# Changing a nanobody against a response regulator

The target is a two-component system response regulator from Burkholderiaceae.

Target sequence, possibly a single domain: MNSPSPISVVKVLLVEDYAPIRAQLEQLVLTIPGATIVGTADNPDDALVLIDTTQPDVVVVDLQLRSGTSGLTVLESLPERAPSAVAVVLSNLVYPQIRQACFDLGARYVLDKAGEAFRLREAILEIAAGKRPA

Starting nanobody, numbered sequentially: ELQLVESGGGLVQAGGSLTVSCAASGRIDSSLGLGWSRQAPGKERELVAGIFGRRYIDYADTVKGRFTISRDNAKNTLYLQMNSLKPEDTAMYYCAAIELLPGGGYSEYWGQGTQVTVSG

All structures and effects on binding described here are computed rather than measured.

## Y106H

Binder Tyr106, in CDR3, rests against target Leu93 and Tyr95. What is the impact of Y106H on predicted binding strength?

Prediction: Binding strength increases, and this mutant becomes the reference, the design on which further changes are made and judged. His106 keeps both contacts and adds a hydrogen bond to target Tyr95, which probably explains the gain.

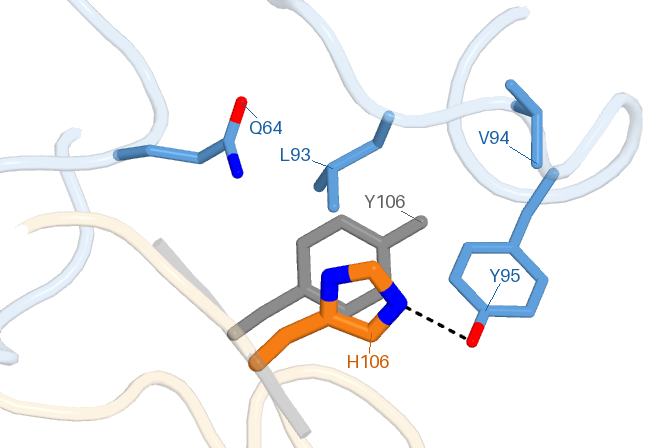
Y106H near target Leu93 and Tyr95, with the old side chain gray, the new one orange and target residues blue. Each close-up shows one of several predicted models, with close polar atoms joined by dashes; a bond that most other predictions lack is treated as absent in the text.

## I98V

Binder Ile98, in CDR3, also touches target Tyr95. Is I98V deleterious to modelled binding?

Prediction: Yes, it is deleterious, so isoleucine stays. Val98 still meets Tyr95, but binder Arg54 no longer packs against target Glu76. The shorter side chain may fill this hydrophobic spot less well.

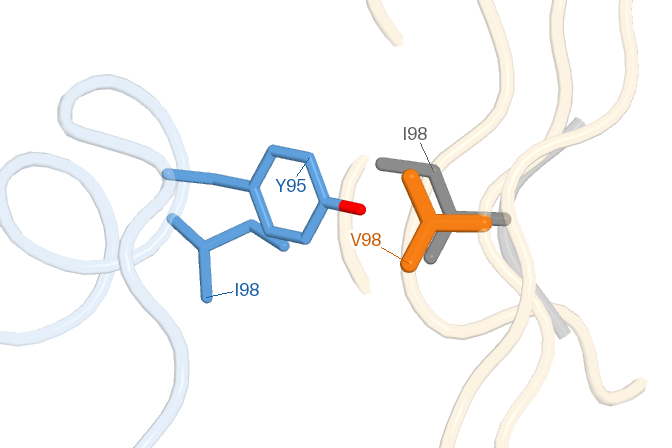
I98V beside target Tyr95 and Ile98.

## R55Y, Y56N and I98Y

In CDR2, binder Arg55 hydrogen-bonds to the backbone of target Glu76, while Tyr56 lies against target Ala101, Asp104 and Leu105 and hydrogen-bonds to Asp104. Binder Ile98 touches target Tyr95. Is predicted binding worse or better with R55Y, Y56N and I98Y?

Prediction: Much worse, and the reference stands. No reliable bound arrangement emerges. Lost CDR2 contacts or crowding at binder position 98 could be responsible, but the effects cannot be separated.

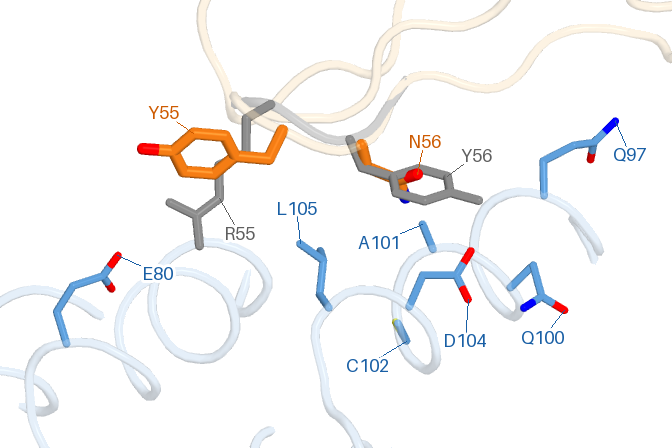
R55Y and Y56N laid onto the earlier design's pose, near target Ala101, Asp104 and Leu105.

## L100E

Binder Leu100, in CDR3, sits against target Gln64, Gly68 and Ser70. If we make L100E, do we lose predicted affinity?

Prediction: Yes, affinity falls sharply, so leucine is kept. The mutant cannot be placed on the target with confidence. Burying a charge against this loop probably costs more than any new hydrogen bond could repay.

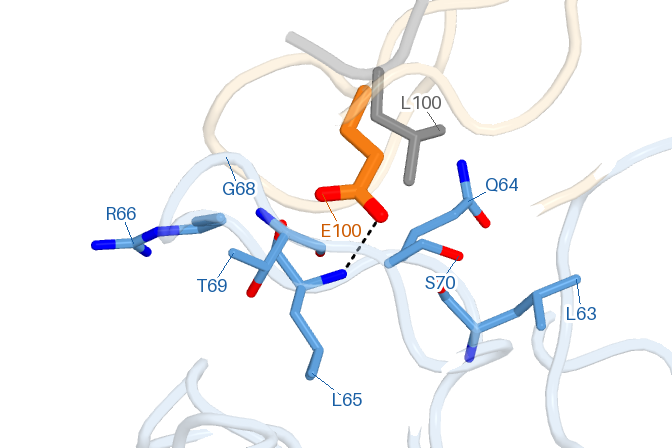
L100E beside target Gln64, Gly68 and Ser70.

## H106W

Binder His106 touches target Leu93 and hydrogen-bonds to Tyr95. For someone deciding whether to order H106W, is it expected to bind better or worse than the reference?

Prediction: Worse; binding drops, and histidine stays. Trp106 touches target Gln64 and Asn92 as well as Leu93 and Tyr95, but loses the hydrogen bond. That bond, also absent with tyrosine, seems to matter more than ring size.

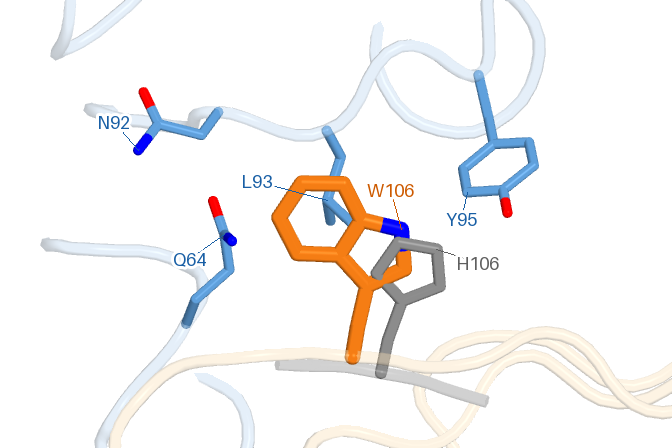
H106W among target Gln64, Asn92, Leu93 and Tyr95.

## I98L

Binder Ile98 leans on target Tyr95. Does I98L make the modelled association less stable?

Prediction: No, association becomes more stable, and this mutant is the new reference. Leu98 reaches both Tyr95 and the target's own Ile98. Branching farther from the backbone than isoleucine or valine, leucine apparently fits this hydrophobic patch better.

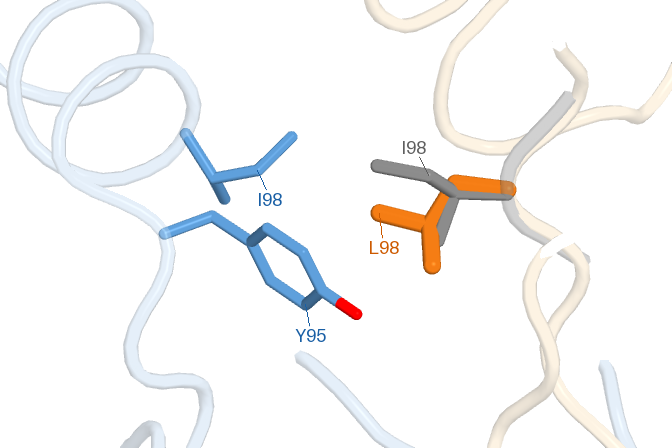
I98L beside target Tyr95 and Ile98.

## G104L

Binder Gly104, in CDR3, only grazes target Gln64 and Arg66. How does G104L affect computed binding strength?

Prediction: Binding strength decreases, so the change is dropped. Leu104 meets target Tyr18 and Arg66, and binder Gly105 gains a backbone hydrogen bond to target Gln64, but binder Gly103 loses one to Arg66. Leucine's contacts may be too modest to pay for disturbing the loop.

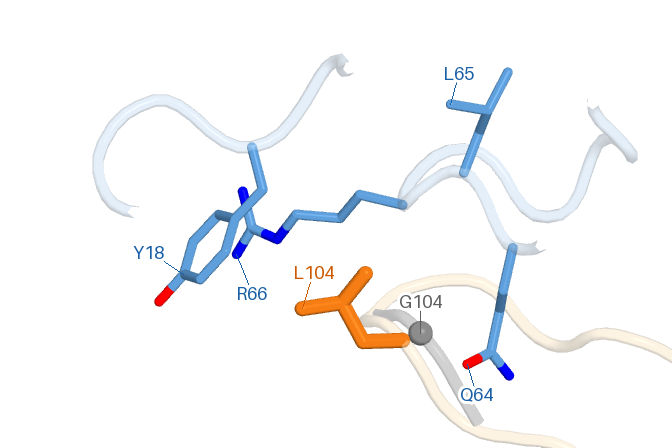
G104L near target Tyr18, Gln64 and Arg66.

## G33A, R54S and G104Y

Binder Gly33, in CDR1, has no steady partner. Arg54, in CDR2, forms a salt bridge and a backbone hydrogen bond with target Glu76 and also bonds to target Ser77. Binder Gly104 skims target Gln64 and Arg66. Are G33A, R54S and G104Y together deleterious to predicted binding?

Prediction: No, they are advantageous, and all three enter the reference. Tyr104 lies against target Tyr18, Ile21, Gln64, Leu65 and Arg66, with a hydrogen bond to Glu16 and a backbone one to Gln64. Ser54 gives up the salt bridge but hydrogen-bonds to Glu76, and Ala33 brushes target Ile98. Tyrosine's ring and hydroxyl may supply what leucine lacked, although no mutant isolates their contribution.

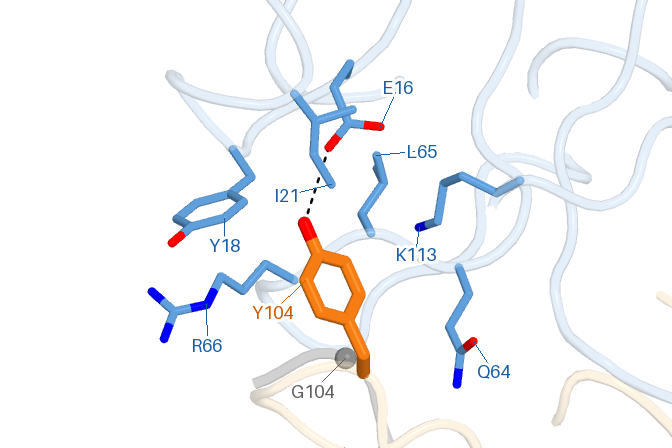
G104Y among target Glu16, Tyr18, Ile21, Gln64 and Arg66.

## L100Y, G103Q and E108L

In CDR3, binder Leu100 touches target Gln64, Ser70 and Leu93, Gly103 pairs backbone to backbone with target Arg66, and Glu108 hydrogen-bonds to target Tyr95. Is modelled binding worse or better with L100Y, G103Q and E108L?

Prediction: Far worse, with no dependable picture of the complex, so none is kept. Leucine cannot reproduce the glutamate's hydrogen bond, and the other changes may crowd or strain the loop. Any of them could contribute.

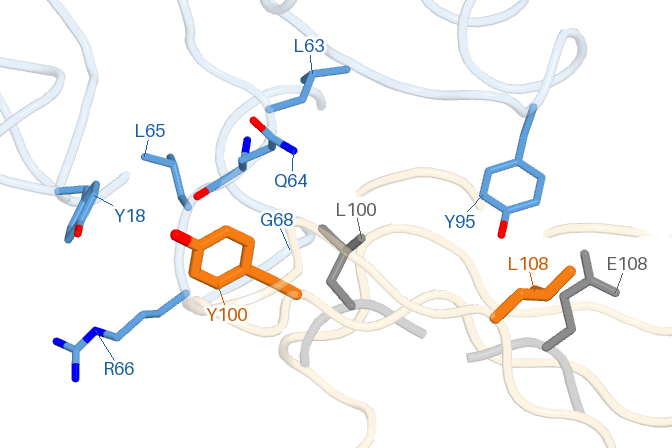
L100Y and E108L with target Gln64, Arg66 and Tyr95.

## L98T

Binder Leu98 contacts target Tyr95 and Ile98. Would L98T cost us predicted affinity?

Prediction: Yes, affinity falls steeply, and leucine remains. The binding geometry becomes uncertain. Threonine is short and branched like valine but also polar, which probably suits this hydrophobic patch poorly.

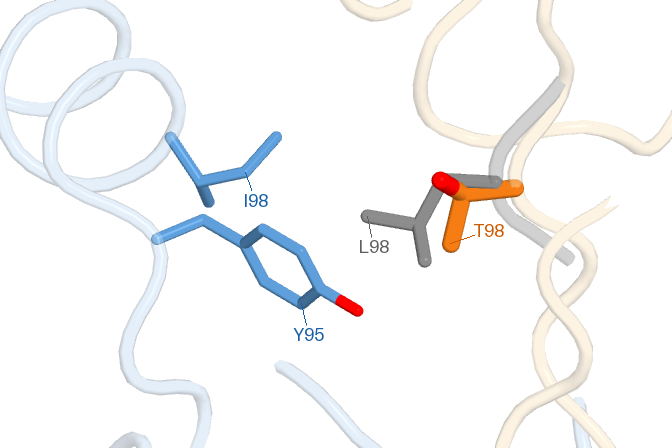
L98T laid onto the earlier design's pose, beside target Tyr95 and Ile98.

## F52V

Binder Phe52, in CDR2, lies against Gln97, Ile98 and Ala101 on a target helix. If we order F52V, should we expect better or worse binding than the reference?

Prediction: Better; binding improves, and F52V is carried forward. Val52 keeps target Ile98 and Ala101 but lets go of Gln97. The contacts alone do not explain the gain, though a compact side chain may sit more easily against the helix.

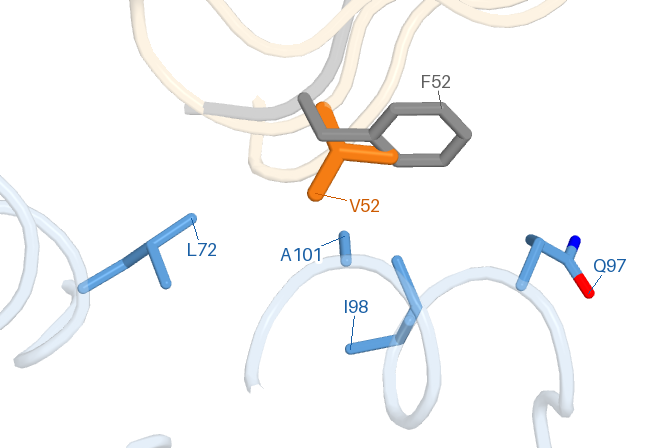
F52V near target Gln97, Ile98 and Ala101.

## V52Y

Binder Val52 touches target Ile98 and Ala101. Does V52Y destabilize the computed association?

Prediction: Yes, association becomes far less stable, so valine stays. No trustworthy bound structure results. Tyrosine restores phenylalanine's bulk and adds a hydroxyl, and both may be awkward on this nonpolar surface.

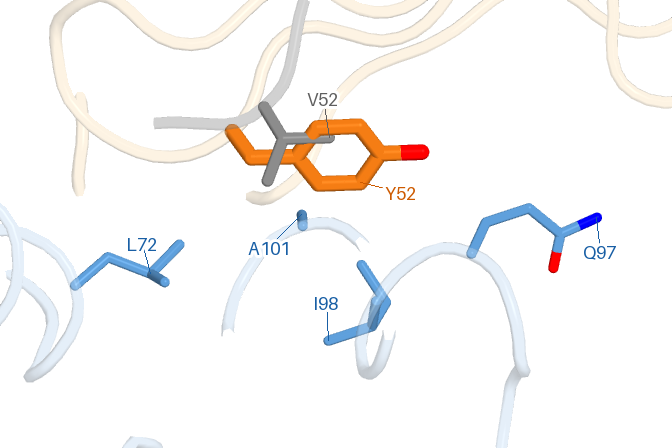
V52Y near target Leu72, Ile98 and Ala101.

## S30N, S31I and L34V

Binder Ser30, Ser31 and Leu34, in CDR1, make no lasting contact with the target. What do S30N, S31I and L34V do to predicted binding strength?

Prediction: Binding strength is essentially unaffected, and the reference stands. The new residues do not engage the target either, which may be why. Binder Leu32 loses target Leu72, and binder Tyr104 loses target Glu16 and Ile21, without evident cost.

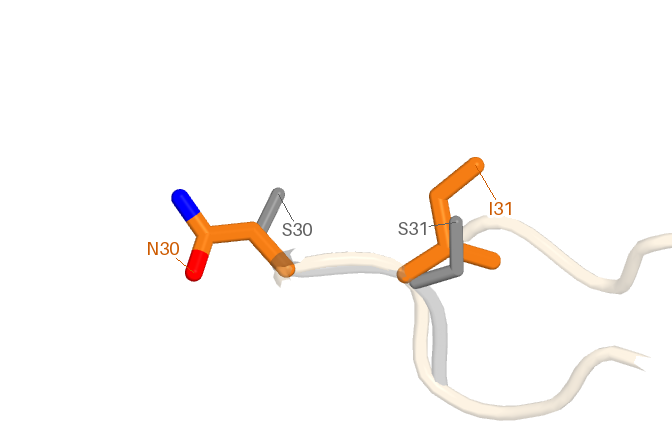
S30N and S31I, with no target residue close enough to draw.

## A33P, L98T and P102A

Binder Ala33 brushes target Ile98, Leu98 meets target Tyr95 and Ile98, and Pro102, in CDR3, rests on target Ser67. Is combining A33P, L98T and P102A deleterious to modelled binding?

Prediction: Yes, severely, and the mutant is set aside. Its position on the target is unresolved. L98T was very damaging alone and could account for this, leaving the effects of the other changes unknown.

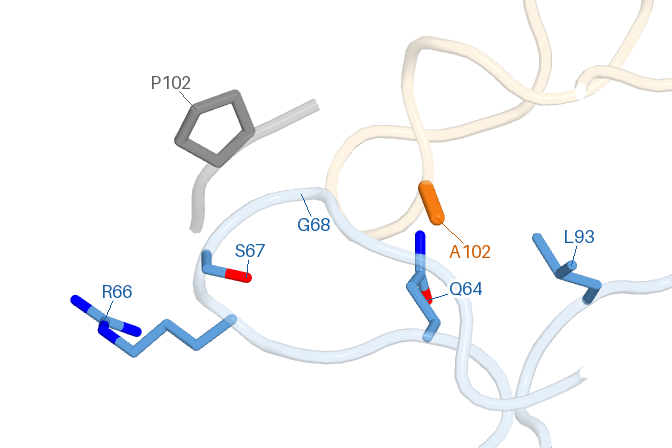
P102A laid onto the earlier design's pose, near target Arg66, Ser67 and Gly68.

## P102T

Binder Pro102 contacts Ser67 in a target loop. Is predicted binding worse or better with P102T?

Prediction: Neither; it is about the same, so proline is retained. Thr102 also touches Ser67, suggesting that this contact does not need the proline ring.

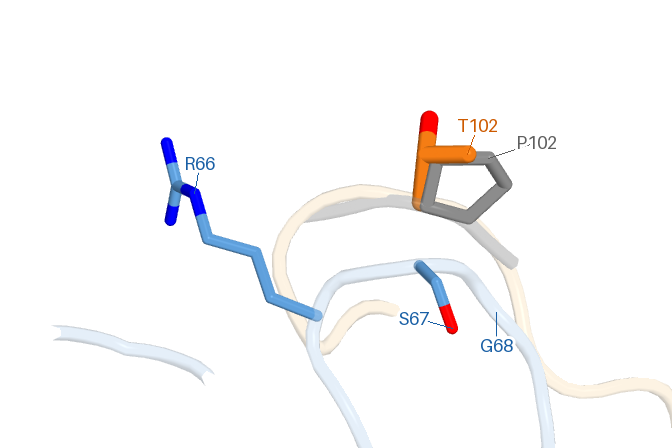
P102T beside target Arg66, Ser67 and Gly68.

## What does this target want from a binder?

The best design is the reference established by F52V. It carries G33A, F52V, R54S, I98L, G104Y and Y106H, and is predicted to bind far better than the starting nanobody.

Final sequence: ELQLVESGGGLVQAGGSLTVSCAASGRIDSSLALGWSRQAPGKERELVAGIVGSRYIDYADTVKGRFTISRDNAKNTLYLQMNSLKPEDTAMYYCAALELLPGYGHSEYWGQGTQVTVSG

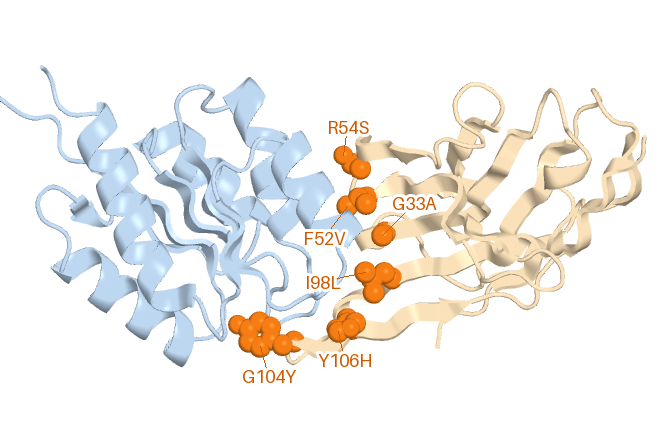
The final complex, with the target pale blue, the binder pale orange and side chains that differ from the start as orange spheres.

Around target Tyr95, the predictions favor leucine at binder position 98, with hydrogen bonds from binder His106 and Glu108. Along the target stretch from Gln64 to Ser70, they favor a CDR3 with hydrophobic Leu100 and backbone hydrogen bonds from Gly103 and Gly105. Binder Tyr104 extends this surface toward target Glu16 and Tyr18, though it was favored only alongside other changes.

Against the target's helices, the preferred binder offers compact, nonpolar Val52, along with Leu32 and aromatic Tyr56, while Ser54 and Arg55 hydrogen-bond to target Glu76.

On the binder, the predictions argue against aromatic rings at 52, short or polar side chains at 98, glutamate at 100, leucine at 104 and tryptophan at 106. Positions 30, 31, 34 and 102 appear to tolerate some variation. Overall, well-fitted shapes and well-placed hydrogen bonds are favored over added bulk alone.